Designing a minibinder against acylphosphatase

This site on acylphosphatase poses a mixed chemical problem. A helix lies beside an exposed strand edge, and both carry acidic and basic side chains. A binder has to satisfy backbone hydrogen-bonding groups and fit against the helix while negotiating those charges in competition with water.

Target sequence: MTEARHVIVEGRVQGVGFRAWTRDTAQELTLKGWVRNREDGNVEAHIEGPEGQIDRMMRRLHDGPMAARVDRVQADPAEQIGAVDFEIRS

Starting binder, 91 residues: MTKNEKIDLIYDTAAEIAEKLGVKVEGDDAAYLGEAPDKSIAYHALKDENGKVKLAIQYIFDKNANLLEVKVLTPSDKNFDKLVEKIKKLQ

Predicted starting complex, target first:
């Protein structure tokens, strides 16, 4: 069963390769959706896929790339958009 | 305990408690904040499909990342709203 989550990541998460890391990690987990930088300094993502793979992604988001410092990860239920890949949005 | 082991502990503990209490989790809010020089504190709020917090968990670790305390609150606890508000205002 495919689930969807809207995710907000807070911390030192912009300018550190977080979006590319997120795309690469989502691709490893066969998750679809998108990731973008917000104007408030947070990173925002939409993640679609099996619940187990979403769980793994949520855990990994607390780590991020080497240069990141993740202070908070929030996830809320989201509607599926039928994403076919994982993309970085501006 | 490594950072990844701590993250797994927090998520595994939350899932176990939610299952025991029959709470269906559709979202969450996990945050880290140190309040004392020799301890670190993590918070985990678990949300239903409407974004309402149904379970709030506080973890206290020592400076060697050993778990010292787990405090679990549900909406029936009188301090529940205070903890949820604290989690929302972290940072």
């Amino acid at each position: 069963m495919t689930e969807a989550r809207h995710v907000i990541v807070e911390g030192r998460v912009q300018g550190v390769g977080f979006r590319a890391w997120t795309r690469d990690t989502a691709q490893e987990l066969t998750l679809k959706g998108w990731v973008r930088n917000r104007e408030d300094g947070n990173v925002e993502a939409h993640i679609e896929g099996p619940e187990g793979q979403i769980d793994r992604m949520m855990r990994r988001l607390h780590d991020g790339p080497m240069a990141a410092r993740v202070d908070r990860v929030q996830a809320d239920p989201a509607e599926q958009i039928g994403a076919v890949d994982f993309e970085i949005r501006s | 305990m490594t950072k990844n082991e701590k993250i797994d502990l927090i998520y595994d503990t939350a899932a176990e408690i939610a299952e025991k209490l029959g709470v269906k989790v559709e979202g969450d809010d996990a945050a880290y904040l140190g309040e004392a020089p020799d301890k670190s504190i993590a918070y985990h709020a678990l949300k239903d499909e409407n974004g309402k917090v149904k379970l709030a968990i506080q973890y206290i670790f020592d400076k060697n990342a050993n778990l010292l305390e787990v405090k679990v609150l549900t909406p029936s606890d009188k301090n529940f709203d205070k903890l949820v508000e604290k989690i929302k205002k972290l940072q």

All structures and binding effects described here are computed, not measured. The starting binder sets its first helix against the target's Arg59, His62 and Asp63, and pairs its first strand with the target's backbone between Asp71 and Ala75. Every mutation is in the binder, and each variant is built from and compared with the best design so far.

1. Problem: How would you characterise the impact of Y11F on the bound state? Solution: It is predicted to be greatly destabilised. Tyr11, in the binder's first helix, rests against the target's Arg59 and His62 and hydrogen-bonds to His62. Phenylalanine keeps the ring but lacks the hydroxyl, and no reliable complex emerges, suggesting that the hydroxyl matters. The starting design stays.

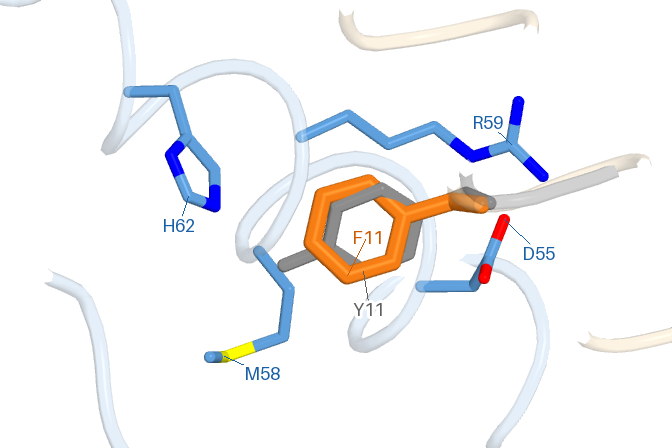
Y11F overlaid on the earlier pose near target Met58, Arg59 and His62, with the old side chain gray, the new one orange and target residues blue. In every panel, a dashed line is a polar contact in that particular model; some don't hold up in repeat predictions, and the text doesn't count them.

2. Problem: Does Y11V with K88E make binding tighter, looser or the same? Solution: Far looser, by prediction. Valine removes Tyr11's ring and hydroxyl. K88E reverses a charge in the binder's second helix, where the backbone hydrogen-bonds to target Arg72. The variant finds no convincing placement and is dropped, with either mutation possibly responsible.

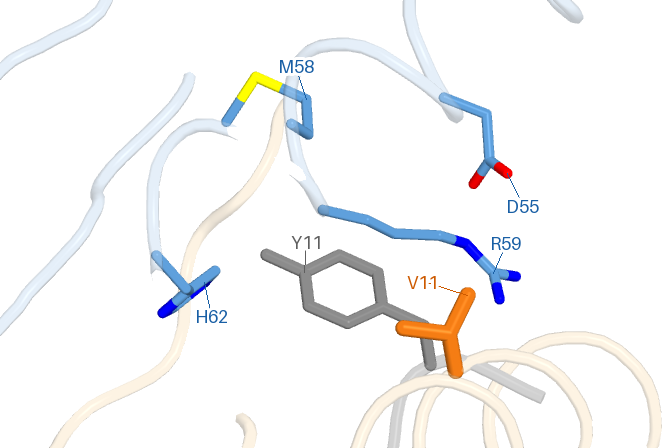
Y11V overlaid on the earlier pose, beside target Met58, Arg59 and His62.

3. Problem: Is G27F an upgrade? Solution: No, it is a large predicted downgrade. Gly27, in the binder's first strand, only grazes target Ala75 and Asp76. With phenylalanine there, the model cannot settle on a binding mode. A bulky ring may crowd the strand pairing, so glycine remains.

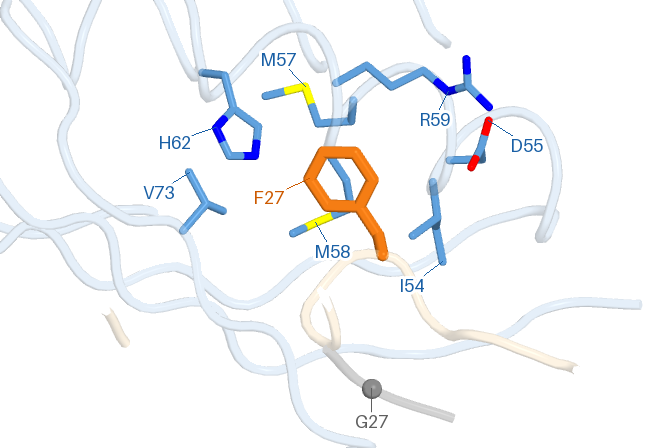
G27F overlaid on the earlier pose, among target Ile54, Met58 and Val73.

4. Problem: You are deciding whether to order the Y11H, Y32H variant. Should it bind better or worse? Solution: Much worse, according to the prediction. Both binder tyrosines contact and hydrogen-bond to target His62, and Tyr32, in a loop, also pairs backbones with target Asp71. Histidine is shorter and may not reach as tyrosine does, but the uncertain complex cannot separate the two effects. Neither mutation is kept.

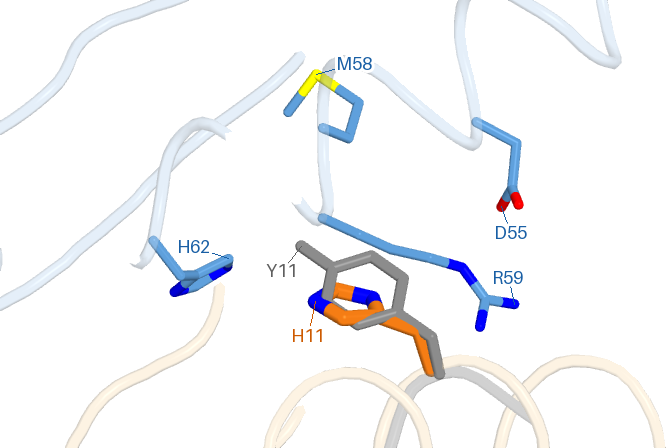
Y11H overlaid on the earlier pose, near target Arg59 and His62.

5. Problem: Does D12A affect how the binder binds the target? Solution: It seems to: predicted binding weakens. Asp12, in the first helix, forms a salt bridge with target Arg59, which alanine hardly reaches. Binder Lys3 also loses its bridge to target Asp63 while gaining a hydrogen bond to the target's Val70 backbone, and binder Tyr32 leaves His62. The acid probably helps position the helix, and it stays.

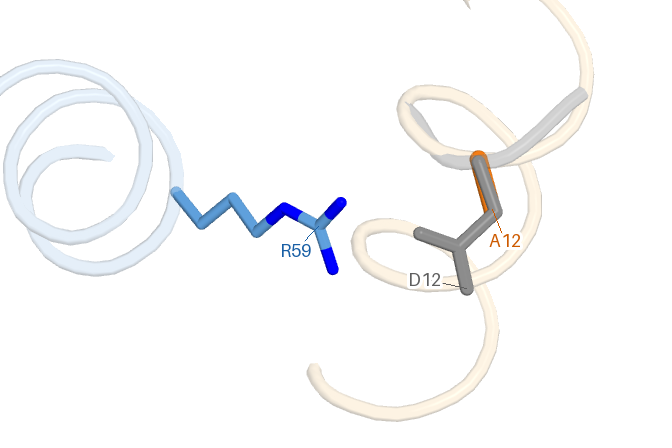
D12A beside target Arg59.

6. Problem: What do K3Y and K47G together do to the bound state? Solution: They are predicted to destabilise it severely. Lys3, in the first helix, hydrogen-bonds to the target's His62 backbone and pairs with Asp63. Lys47, in the second strand, pairs with target Asp76. Removing both charges leaves no dependable pose, though their separate costs are unknown. Both lysines are retained.

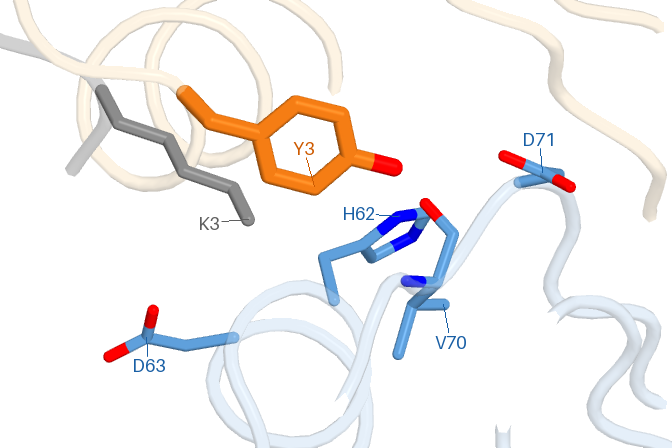
K3Y overlaid on the earlier pose, near target His62, Asp63, Val70 and Asp71.

7. Problem: What is your verdict on N4A with G27P: tighter, looser or the same? Solution: Much looser in the model. Asn4, in the first helix, only brushes target Asp63, and Gly27 also makes little contact. Proline, however, restricts the backbone and lacks an amide hydrogen, so it may distort the strand, though this pair cannot prove that. The variant has no credible docking and is set aside.

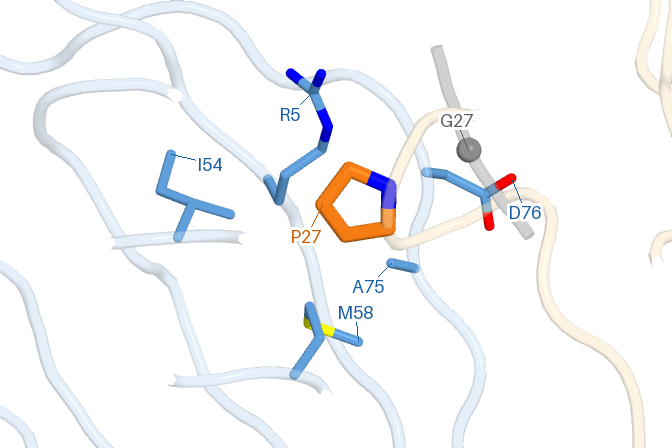
G27P overlaid on the earlier pose, near target Arg5, Ala75 and Asp76.

8. Problem: Is I7N with A30I an upgrade? Solution: No, the pair is a steep predicted downgrade. Ile7, in the first helix, lies against target Arg59 and His62, whereas asparagine touches only His62. In the first strand, Ile30 keeps alanine's backbone bond to target Val73 and adds contact with His62. The binder's Lys3 loses its bridge to Asp63, and its Tyr32 loses the hydrogen bond to His62. Lost nonpolar packing or crowding could be responsible, and neither mutation is adopted.

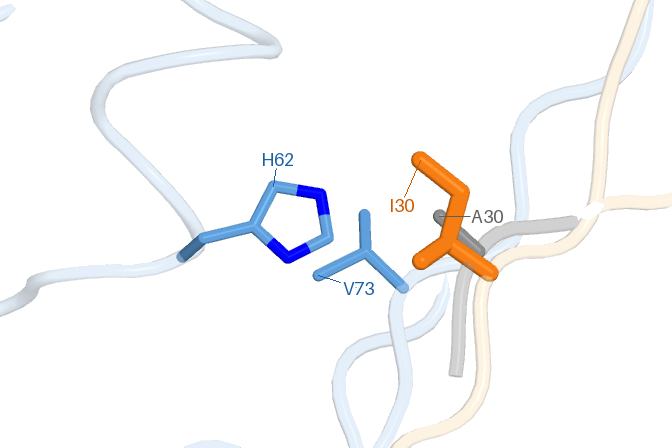
A30I beside target His62 and Val73.

9. Problem: Before ordering the A30S variant, would you expect better or worse binding? Solution: Far worse binding is predicted, so alanine stays. Ala30 pairs with target Val73 through its backbone, which serine could also do, yet no trustworthy complex forms. The contacts do not explain this, though a hydroxyl may be costly to bury here.

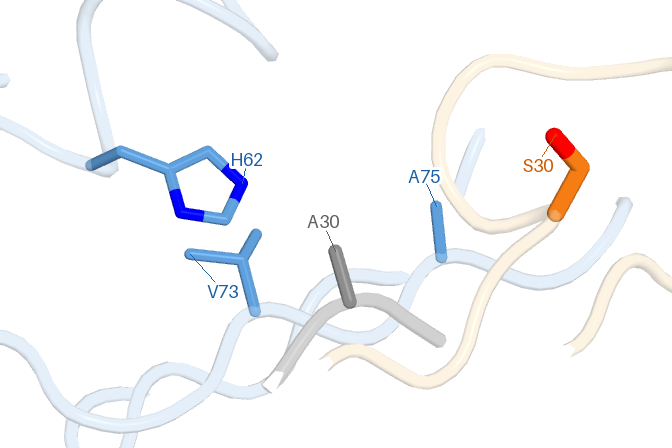
A30S overlaid on the earlier pose, near target His62, Val73 and Ala75.

10. Problem: Do K3E and I7D together affect binding? Solution: They seem to: predicted binding weakens sharply. Glu3 holds no lasting contact, giving up lysine's links to target His62 and Asp63. Asp7 still touches His62 but loses Arg59 and sits close to the negative Asp63. Binder Tyr32 also loses its hydrogen bond to His62. Repulsion plausibly contributes, and the starting design remains the best so far.

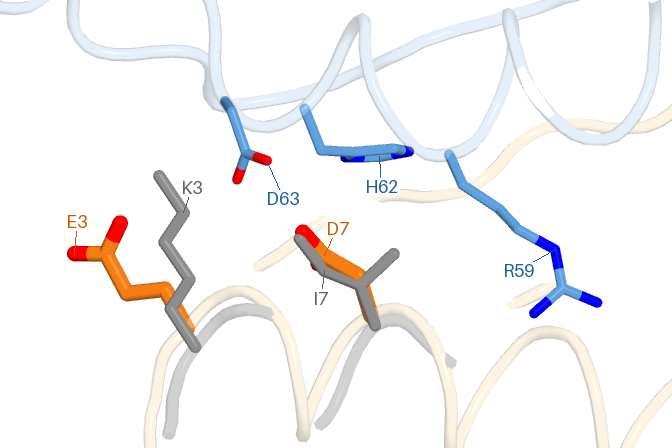
K3E and I7D near target Arg59, His62 and Asp63.

11. Problem: How would you characterise the impact of D8L with Y32N on the bound state? Solution: It is predicted to be stabilised. In the first helix, Leu8 trades aspartate's salt bridge with target Arg59 for a glancing touch. Asn32 keeps the backbone pairing with target Asp71 but gives up tyrosine's side-chain contacts with His62 and Asp71. Binder Lys3 loses its bridge to Asp63 too. These losses do not explain the gain, although leucine generally suits helices and asparagine suits loops. Neither mutation can be credited alone, and both are carried forward in the new best design so far.

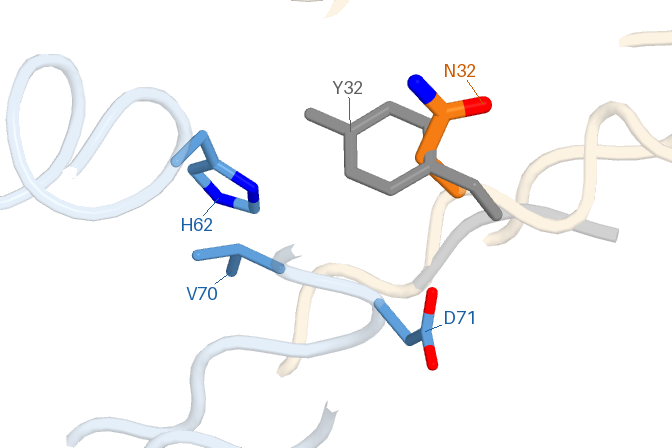
Y32N near target His62, Val70 and Asp71.

12. Problem: Is binding tighter, looser or the same with L90Q? Solution: Far looser, as modelled. Leu90, in the binder's tail, hydrogen-bonds to target Arg72 through its backbone. Glutamine has the same backbone, yet the complex becomes uncertain. Perhaps the nonpolar side chain holds the tail in place. Leucine is kept.

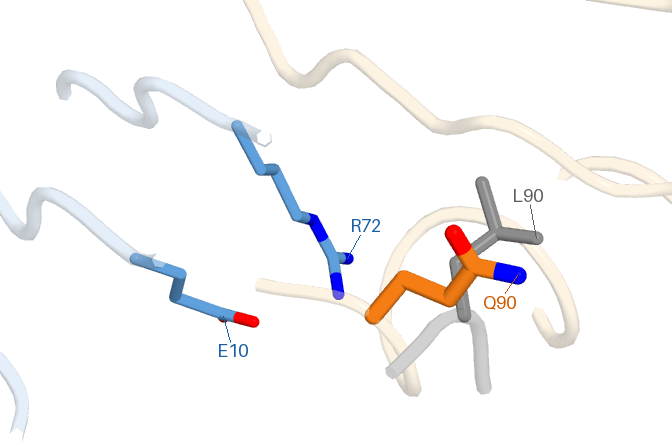
L90Q overlaid on the earlier pose, near target Glu10 and Arg72.

13. Problem: Is A30Y an upgrade? Solution: No, it is a major predicted downgrade. Tyr30 preserves the backbone bond to target Val73 and adds packing against His62, so no lost contact accounts for the drop. The ring may be too large for this space, and it is not taken forward.

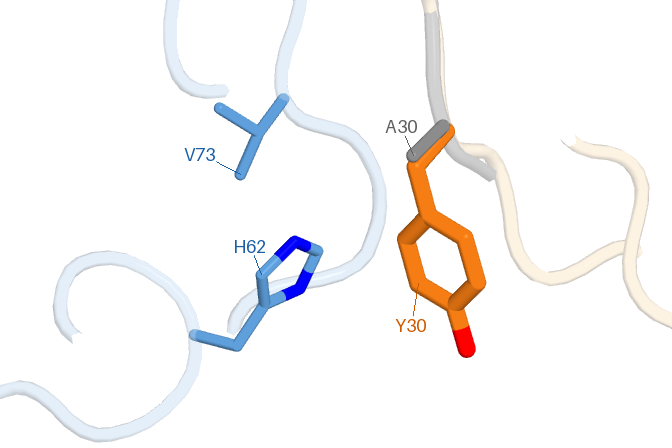
A30Y beside target His62 and Val73.

14. Problem: If you ordered the A30V variant, should it bind better or worse? Solution: Neither; predicted binding is about the same. Valine also keeps the bond to target Val73 and reaches His62, without clear benefit. Set beside the serine and tyrosine variants, this suggests a position suited to small nonpolar side chains. The best design so far keeps alanine.

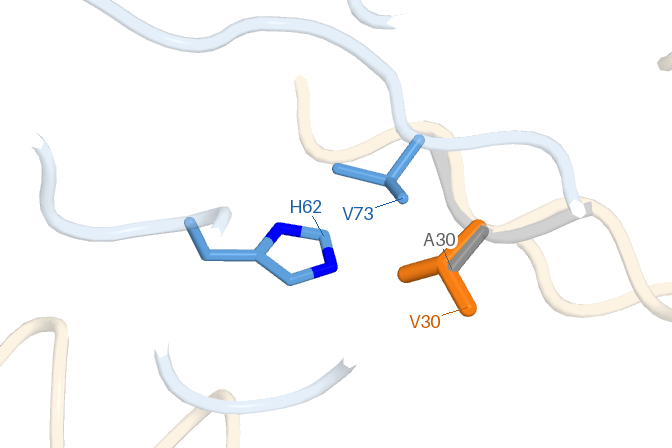
A30V beside target His62 and Val73.

15. Problem: Does Y11L with I87D affect binding? Solution: It appears to: predicted binding falls a long way. Tyr11 now lies against target Met58, Arg59 and His62, and leucine cannot reproduce its hydrogen bond to His62. Ile87 bonds to target Arg72 through its backbone, and aspartate might unsettle the second helix there. No firm pose results, the blame cannot be divided, and both mutations are discarded.

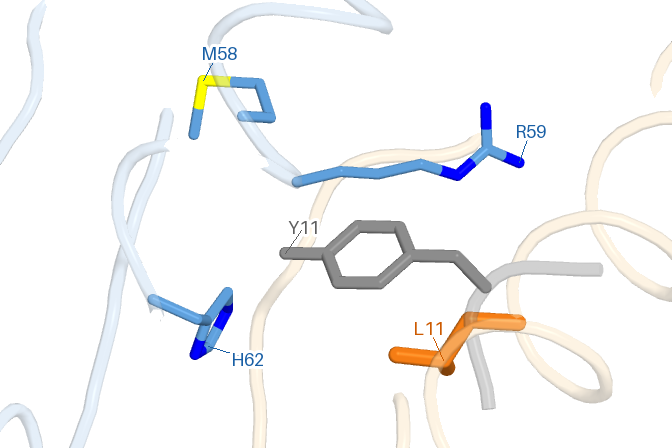
Y11L overlaid on the earlier pose, beside target Met58, Arg59 and His62.

16. Problem: What does E26K do to the bound state? Solution: It is predicted to stabilise it. Glu26, in the first strand, forms a salt bridge with target Arg5 but sits near the like-charged Glu3. Lysine packs against Glu3 and bridges to both Glu3 and Glu51 of the target, while the backbone hydrogen bond to Arg5 persists. Pairing with these acids apparently outweighs the new repulsion from Arg5, and the mutation is kept.

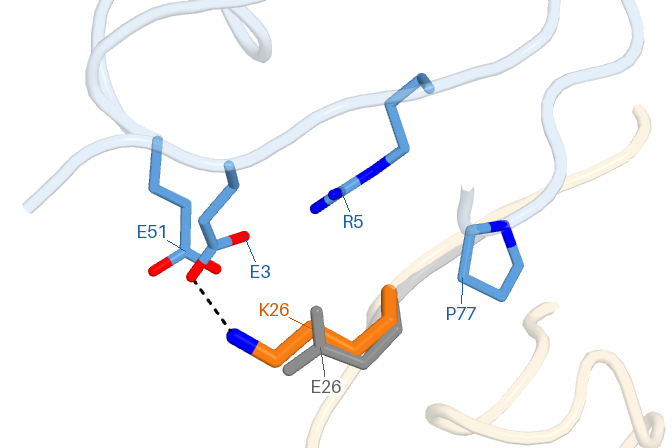
E26K among target Glu3, Arg5, Glu51 and Pro77.

The best design overall carries D8L, E26K and Y32N. It has a confidently modelled interface and is predicted to bind better than the starting design.

Final sequence: MTKNEKILLIYDTAAEIAEKLGVKVKGDDAANLGEAPDKSIAYHALKDENGKVKLAIQYIFDKNANLLEVKVLTPSDKNFDKLVEKIKKLQ

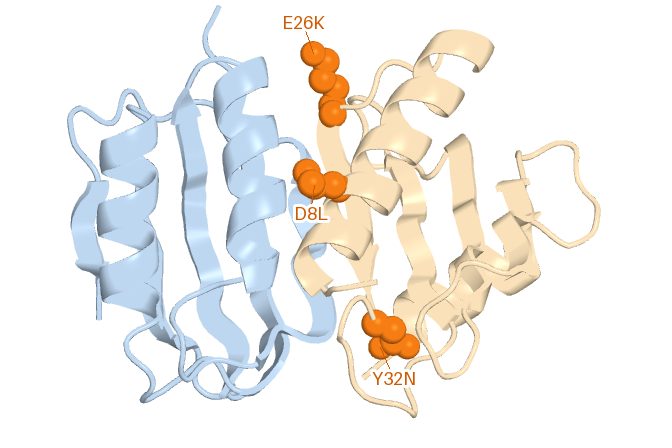
The final complex, with the target pale blue, the binder pale orange and side chains that differ from the start as orange spheres.

Against the target's helix, the predictions favor binder Tyr11, with both ring and hydroxyl, at Met58, Arg59 and His62, and acidic Asp12 opposite Arg59. Binder Lys3 and nonpolar Ile7 are worth keeping, although they were changed only in pairs. The binder's Asp8 salt bridge and Tyr32 ring appear dispensable when replaced together.

Along the target's strand edge, the predictions favor backbone pairing from binder positions 28, 30 and 32 to Ala75, Val73 and Asp71, with glycine at 27 and alanine or valine at 30. Binder position 26 does better with lysine facing target Glu3 and Glu51. The final model also pairs binder Asp29, Lys39 and Lys47 with target Arg72, Asp71 and Asp76, respectively, while the backbone of binder residues 87, 88 and 90 holds Arg72.

The predictions argue against bulky rings at binder positions 27 and 30, serine at 30, glutamine in place of Leu90, and introducing acids at both 3 and 7, near the target's Asp63.